# Varying a nanobody against PHLDB1

The surface that this nanobody covers on human PHLDB1 (pleckstrin homology-like domain family B member 1) is built mainly from a strand and a neighbouring helix. The strand carries glutamates, tyrosines and a valine, while the helix mixes hydrophobic side chains with charged ones.

Target sequence: SKVCRGYLVKMGGKIKSWKKRWFVFDRLKRTLSYYVDKHETKLKGVIYFQAIEEVYYDHLRSAAKKRFFRFTMVTESPNPALTFCVKTHDRLYYMVAPSAEAMRIWMDVIVTGAE

Starting nanobody, 127 residues: EVQLVESGGGLVQPGGSLRLSCAASGFDFDLSWMSWVRQAPGKGLEWIGRIFSYGSTNYNPSLKSLVTISRDNSKNTLYLQMNSLRAEDTATYYCARDAKFIRNQKTGETTQYMDVWGQGTTVTVSS

Predicted starting complex, target first:
């Protein structure tokens, strides 16, 4: 598909809280953009495909943090089983999908775009 | 416990075809990206390709014409179809869970991080 749209919950950049954002993957523009909501009127950020360094499903790493009990529970994803990560040179994005199916779709499209 | 078990290797004549299987257990196979990797005797590891959760694939360009990767999520099984086999395709073939997409910032080269490996199945291409 050329475009994929949907809500994902992500950790905020400046204010560290989990925020619902409307994500737009656009293969022609080569961007993964996110907006306040589905009306796409207020852009909150853009991830360019060439800036993507890593994409991974990191529930094993989250479990390891839990075992250390170093306040990981305060920053823990609202749904660790549905959380995936996109790393750029200046930020690690944590994203929570609404379902396992959505997670598979988003991870697949993001990696195919970033290649 | 997480396991990958390859099967289907053996002796095949040049020009022949072979399908390898990889049985997965102990993890959510449907969620996972999977790769095939091979190692010829005395050589390093050579990545063959990756298959994504819904079946799209990436292949090593040098092998793309020889191989097809598929998956059956209902059976937790990964497949490698090889055609027009040559003596240089003699190798141990591994399936692996591909845990991360990684791009090297300096070279732009994509690399793979595989966190779970099978034991391998040996394919010998000989007359």
């Amino acid at each position: 598909s050329k475009v994929c749209r949907g809500y994902l919950v992500k950790m905020g950049g400046k204010i560290k809280s989990w925020k619902k954002r409307w994500f737009v993957f656009d293969r022609l523009k080569r961007t993964l953009s996110y907006y306040v909501d589905k009306h796409e009127t207020k852009l909150k950020g853009v991830i360019y495909f060439q800036a993507i360094e890593e994409v991974y499903y990191d529930h094993l790493r989250s479990a390891a943090k839990k075992r250390f009990f170093r306040f990981t529970m305060v920053t823990e994803s609202p749904n660790p089983a549905l959380t995936f990560c996109v790393k750029t040179h200046d930020r690690l994005y944590y994203m929570v999908a609404p379902s396992a199916e959505a997670m598979r779709i988003w991870m697949d499209v993001i990696v195919t775009g970033a290649e | 416990e997480v396991q990958l078990v390859e099967s289907g290797g053996g002796l095949v004549q040049p020009g022949g075809s072979l399908r390898l299987s990889c049985a997965a257990s102990g993890f959510d196979f449907d969620l996972s990206w999977m790769s095939w990797v091979r190692q010829a005797p005395g050589k390093g590891l050579e990545w063959i390709g990756r298959i994504f959760s819904y079946g799209s694939t990436n292949y090593n360009p040098s092998l793309k014409s020889l191989v097809t990767i598929s998956r059956d999520n209902s059976k937790n099984t990964l497949y490698l179809q090889m055609n027009s086999l040559r003596a240089e395709d003699t190798a141990t073939y591994y399936c692996a869970r591909d845990a991360k997409f990684i791009r090297n910032q300096k070279t732009g080269e994509t690399t793979q991080y595989m966190d779970v490996w099978g034991q391998g199945t040996t394919v010998t291409v000989s007359s």

All structures and binding changes described here are computed, and none is measured in the lab. Residues are numbered sequentially along each chain, without an antibody numbering scheme. Each mutant is compared with the parent sequence, meaning the best design up to that point.

Mutant 1. Asp30→Gln/Trp33→Leu changes CDR1, the first of the nanobody's three binding loops. Asp30 rests against the target's Arg104, while Trp33 touches the target's Val55, Met107 and Val111 and hydrogen-bonds to its Asp108. The prediction is that this is probably a worse binder, so the parent sequence stays. The mutant cannot be placed reliably on the target. Leucine lacks tryptophan's broad ring and its hydrogen-bond donor, a plausible cause, although the two substitutions are not separated.

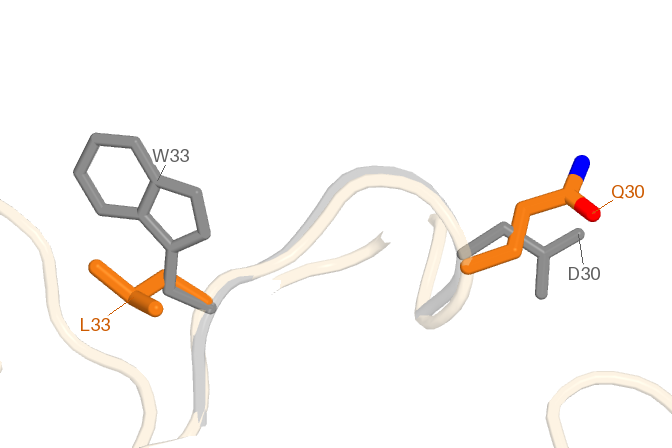
Asp30→Gln/Trp33→Leu with the old binder laid onto the new pose, using gray for old side chains, orange for new ones and blue for target residues in views that include them. The close-ups each come from a single predicted structure, whose polar contacts are dashed; some don't hold up in repeat predictions, and the text doesn't count them.

Mutant 2. Leu31→Tyr/Gln105→Ala alters CDR1 and CDR3. Leu31 sits against the target's Tyr57, Met103 and Arg104, and Gln105 touches and hydrogen-bonds to the target's Glu53. In modelled binding, the pair presumably leaves the nanobody on par with the parent sequence, and it is not kept. Tyr31 retains leucine's partners and adds the target's Ala100, while Ala105 only grazes the target's Glu53 and His89. A gain at one site may offset a loss at the other, or neither may matter much.

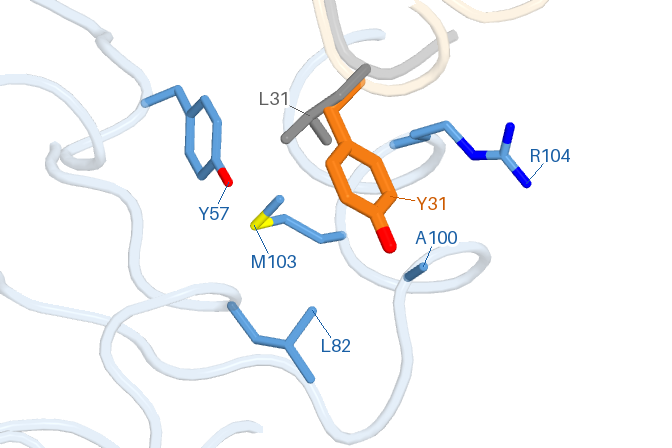
Leu31→Tyr with the target's Tyr57, Leu82, Ala100, Met103 and Arg104.

Mutant 3. Ser53→Thr/Gln105→Pro involves CDR2 and CDR3. Ser53 touches the target's Arg104 and hydrogen-bonds to its Asp108 through both backbone and side chain, while Gln105 bonds to the target's Glu53. For binding, the pair is predicted to be beneficial, and it enters the parent sequence. Thr53 preserves serine's bonds and also presses against the target's Asp108. Pro105 still touches the target's Glu53, without the hydrogen bond. Threonine's extra methyl group may improve the fit and proline may steady the loop, but neither can be credited alone.

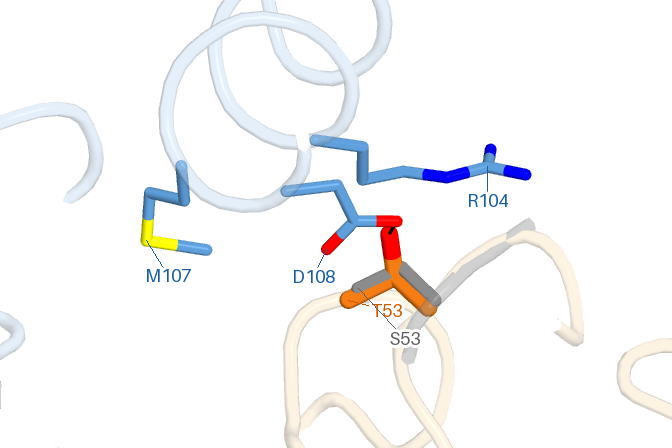
Ser53→Thr with the target's Arg104, Met107 and Asp108.

Mutant 4. Pro105→Lys replaces the CDR3 proline that lies against the target's Glu53. The calculation places this mutant below the parent sequence, so proline remains. Lys105 makes only glancing contact with the target's Gln50, Glu53 and His89, and forms no salt bridge despite the nearby acid. A compact, rigid residue seems to suit this spot better than a long, flexible, charged one.

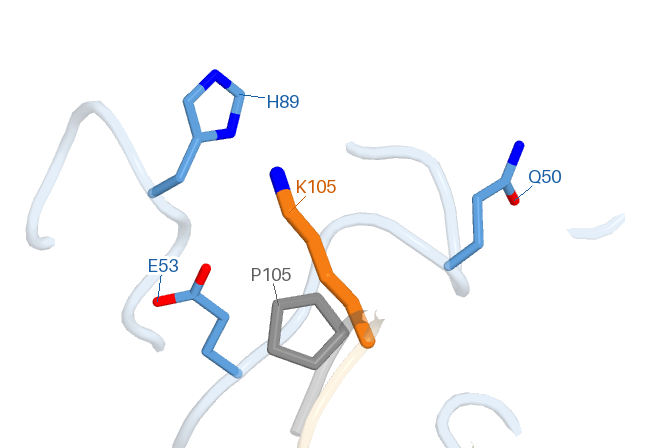
Pro105→Lys with the target's Gln50, Glu53 and His89.

Mutant 5. Phe52→His/Arg103→Met again spans CDR2 and CDR3. Phe52 covers the target's Asp108, Val111 and Thr112. Arg103 hydrogen-bonds to the target backbone at Gln50, Ile52 and Ala114, and its own backbone pairs with that of the target's Glu53. The mutant is expected to bind far less strongly than the parent sequence and is dropped. No dependable bound structure emerges. Methionine's side chain cannot donate arginine's hydrogen bonds, and histidine is more polar than phenylalanine, so either change could contribute.

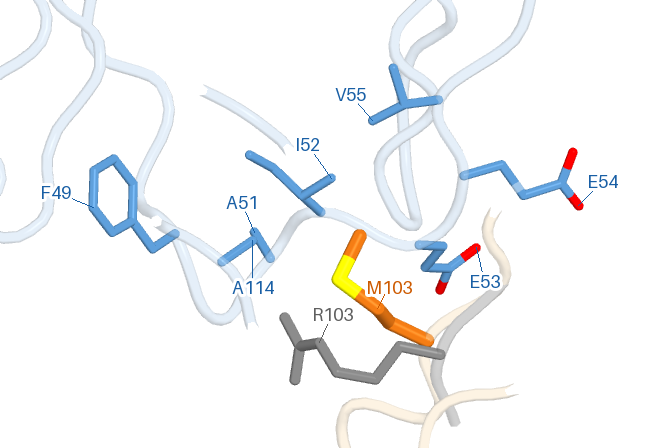
Arg103→Met with the target's Phe49, Ile52, Glu53 and Ala114 among its surroundings.

Mutant 6. Ala99→Val/Arg103→Lys lies within CDR3. Ala99 hardly reaches the target's Val55, Tyr56 and Tyr57, while Arg103 makes the backbone contacts just described. By prediction this is probably a better binder, and both substitutions are carried forward. Val99 pairs backbone to backbone with the target's Tyr57 and touches its Leu60. Lys103 bonds to the target backbone at Phe49 and Ala114 and keeps the pairing with Glu53. The binder's Leu31 also gains a backbone hydrogen bond to the target's Tyr57. The benefit may come from longer pairing along the strand, with lysine filling arginine's role, though the two effects are not isolated.

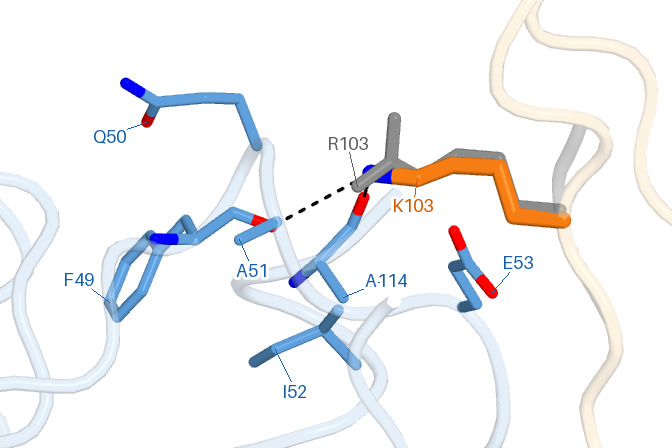
Arg103→Lys with the target's Phe49, Gln50, Ala51, Ile52, Glu53 and Ala114.

Mutant 7. Lys100→Leu changes a CDR3 residue that forms a salt bridge with the target's Glu54 and leans on its Tyr56. In computed binding, the substitution presumably makes the nanobody far inferior to the parent sequence, and lysine stays. The mutant's position on the target is too uncertain to read contacts from. Leucine offers hydrocarbon surface but no charge, which suggests that the salt bridge is an important anchor.

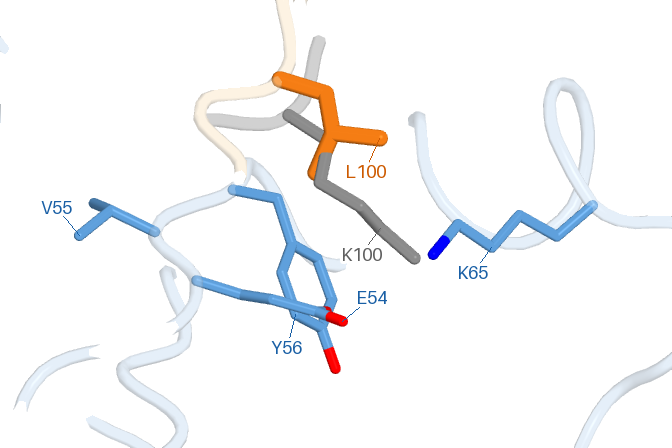
Lys100→Leu with the target's Glu54, Val55, Tyr56 and Lys65.

Mutant 8. Asp115→His sits near the end of CDR3, where the aspartate only brushes the target's Leu60. The substitution is predicted to be very harmful to binding and is set aside. There is no trustworthy model of this complex, and the aspartate's faint contact does not explain so large a loss. It may help hold CDR3 in shape from within the nanobody.

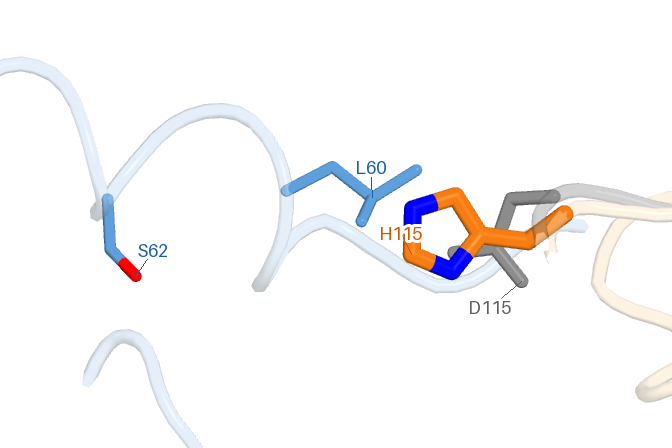
Asp115→His with the target's Leu60 and Ser62.

Mutant 9. Lys103→Met exchanges the lysine that bonds to the target backbone at Phe49 and Ala114 and pairs with it at Glu53. Modelling puts the mutant far below the parent sequence, which is retained. No convincing bound arrangement is found. Methionine is similar to lysine in length but lacks the charged amino group, so the position probably needs a positive hydrogen-bond donor facing the target's backbone carbonyls. Both lysine and arginine supply one.

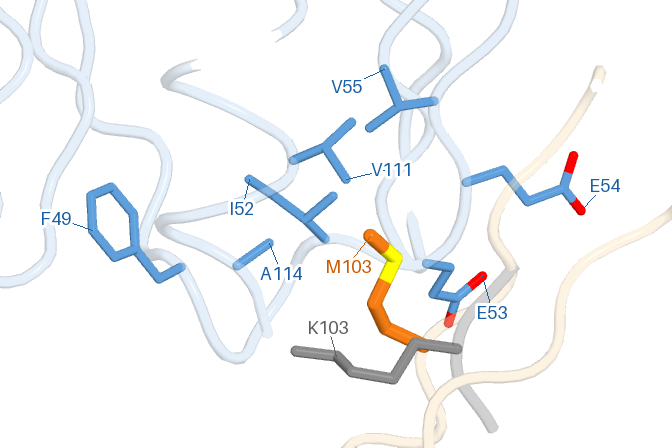
Lys103→Met with nearby target residues, including Phe49, Ile52, Glu53 and Ala114.

Mutant 10. Ser32→Val alters a CDR1 serine that scarcely meets the target's Tyr57. This mutant is computed to bind less strongly than the parent sequence and is not adopted. Val32 does settle against that tyrosine, but the binder's Asp30 loses a backbone hydrogen bond to the target's Arg104, and the binder's Ile102 loses contact with the target's Glu54. The binder's Lys100 also comes close to the like charge of the target's Lys65. Valine branches right beside the backbone, and that shape may nudge the loops out of position.

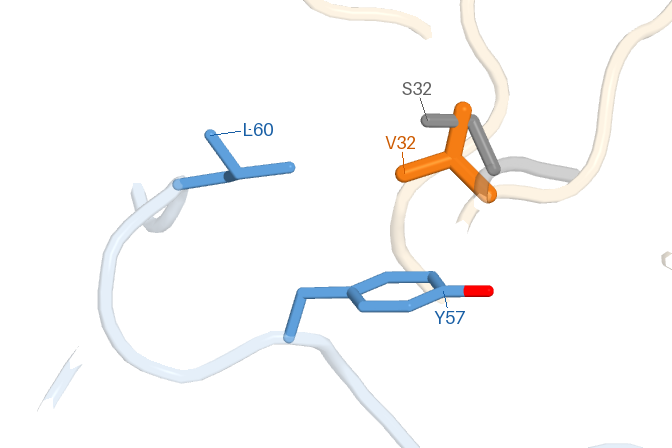
Ser32→Val with the target's Tyr57 and Leu60.

Mutant 11. Ser32→Phe replaces the same serine at the fringe of the target's Tyr57. The forecast is that this is probably a far better binder, and it becomes the parent sequence. Phe32 lies against both Tyr57 and His59 of the target, and the binder's Thr53 gains a backbone hydrogen bond to the target's Arg104. The binder's Phe52 and Val99 give up contact with the target's Thr112 and Leu60, respectively. Since valine does not help, hydrophobicity alone is an unlikely explanation. A flat ring that reaches both target rings probably makes the difference.

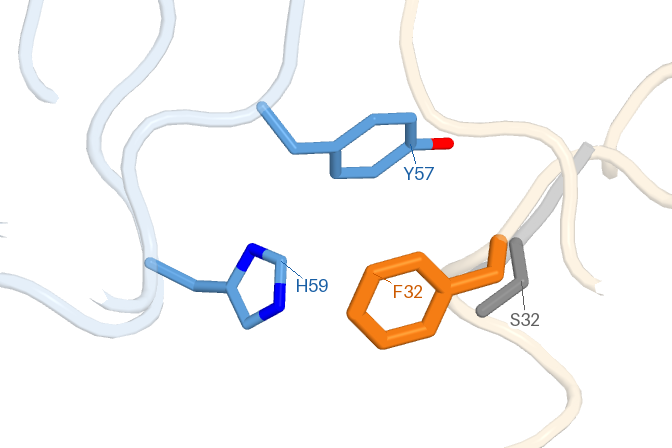
Ser32→Phe with the target's Tyr57 and His59.

Mutant 12. Asp98→Phe/Lys100→Met changes two CDR3 residues. Asp98 has only marginal contact with the target's Tyr57, while Lys100 bridges to the target's Glu54 and touches its Tyr56. In predicted binding, the pair presumably leaves the nanobody far inferior to the parent sequence, and it is discarded. The complex cannot be modelled with confidence. Losing the salt bridge would fit the result for Lys100→Leu, although the bulky Phe98 may contribute too.

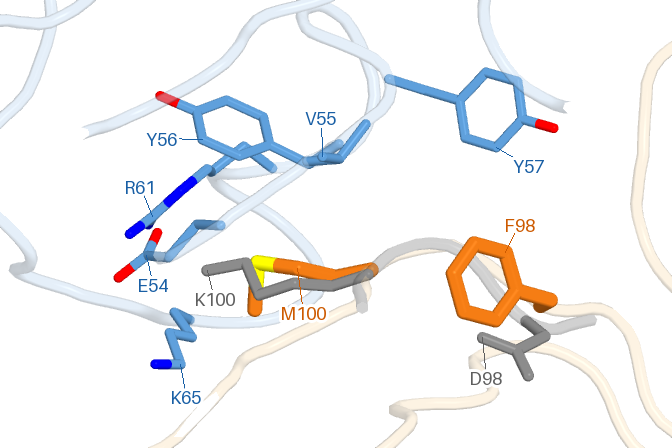
Asp98→Phe/Lys100→Met with the target's Glu54, Val55, Tyr56, Tyr57, Arg61 and Lys65.

Mutant 13. Phe52→Lys/Asn58→Phe lies within CDR2. Phe52 rests on the target's Asp108 and Val111, and Asn58 hydrogen-bonds to the target's Glu115. The pair is expected to be harmful to binding, so the parent sequence stands. Lys52 keeps phenylalanine's partners and adds a hydrogen bond to the target's Thr112 and a salt bridge with its Glu115, which Phe58 now merely touches. Meanwhile the binder's Leu31 trades the target's Ala100 and Met103 for Arg104. The new polar contacts may not repay the cost of partly burying a charge and losing the asparagine's bond, but the cause cannot be assigned to one substitution.

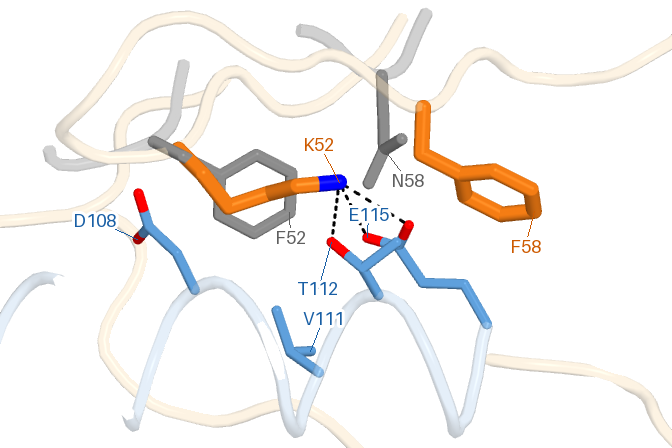
Phe52→Lys/Asn58→Phe with the target's Asp108, Val111, Thr112 and Glu115.

Mutant 14. Phe52→Tyr adds a hydroxyl to the ring that contacts the target's Asp108 and Val111. The prediction places it about level with the parent sequence, and phenylalanine is kept. Tyr52 touches the target's Val111 and Thr112 and hydrogen-bonds to its Glu115, but no longer lies against its Asp108. The two rings seem to do much the same job, perhaps because the added bond only replaces one with water.

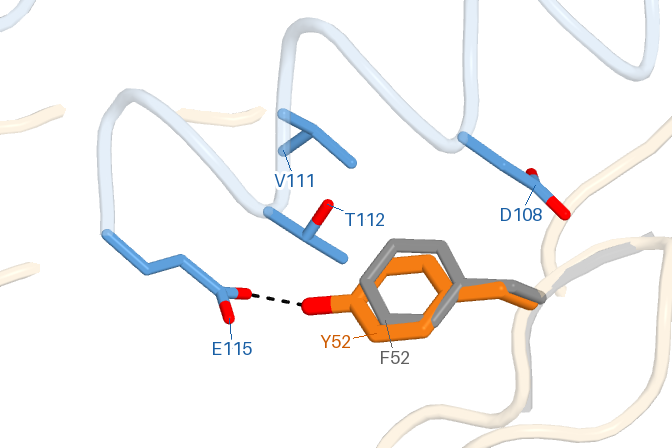
Phe52→Tyr with the target's Asp108, Val111, Thr112 and Glu115.

The best design of the series is mutant 11, which differs from the start by Ser32→Phe/Ser53→Thr/Ala99→Val/Arg103→Lys/Gln105→Pro. It is predicted to bind far better than the starting nanobody, and its interface is modelled with confidence.

Final sequence: EVQLVESGGGLVQPGGSLRLSCAASGFDFDLFWMSWVRQAPGKGLEWIGRIFTYGSTNYNPSLKSLVTISRDNSKNTLYLQMNSLRAEDTATYYCARDVKFIKNPKTGETTQYMDVWGQGTTVTVSS

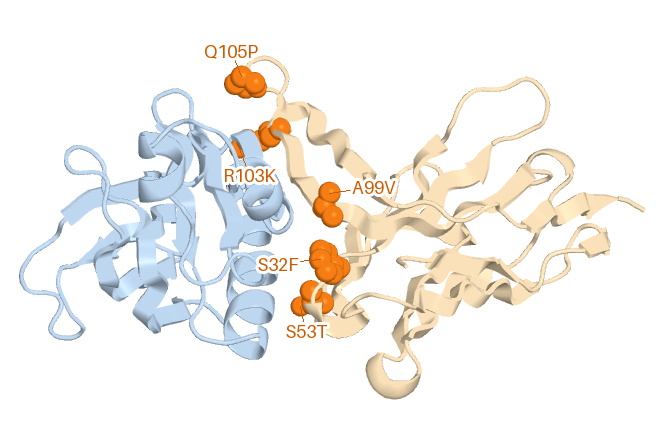
The whole final complex, with the target pale blue, the binder pale orange and the side chains that differ from the start as orange spheres.

Along the target's strand, the predictions favor a CDR3 that pairs backbone to backbone, with the binder's Val99, Phe101 and Lys103 meeting the target's Tyr57, Val55 and Glu53. They favor lysine at binder position 100, opposite the target's Glu54, and lysine or arginine at binder position 103, facing the target's backbone carbonyls. Proline does better than lysine at binder position 105. The clearest single gain is an aromatic ring at binder position 32, against the target's Tyr57 and His59.

On the helix, the favored design surrounds the target's Asp108 with hydrogen bonds from the binder's Trp33, Thr53 and Tyr54, and either phenylalanine or tyrosine at binder position 52 covers the target's Val111. Within the binder, the predictions argue against uncharged replacements at positions 100 and 103, valine at 32, and histidine in place of Asp115, however little that aspartate touches. Replacing Trp33 with leucine, or Phe52 with histidine or lysine, also looks unfavorable, although that evidence comes only from paired substitutions.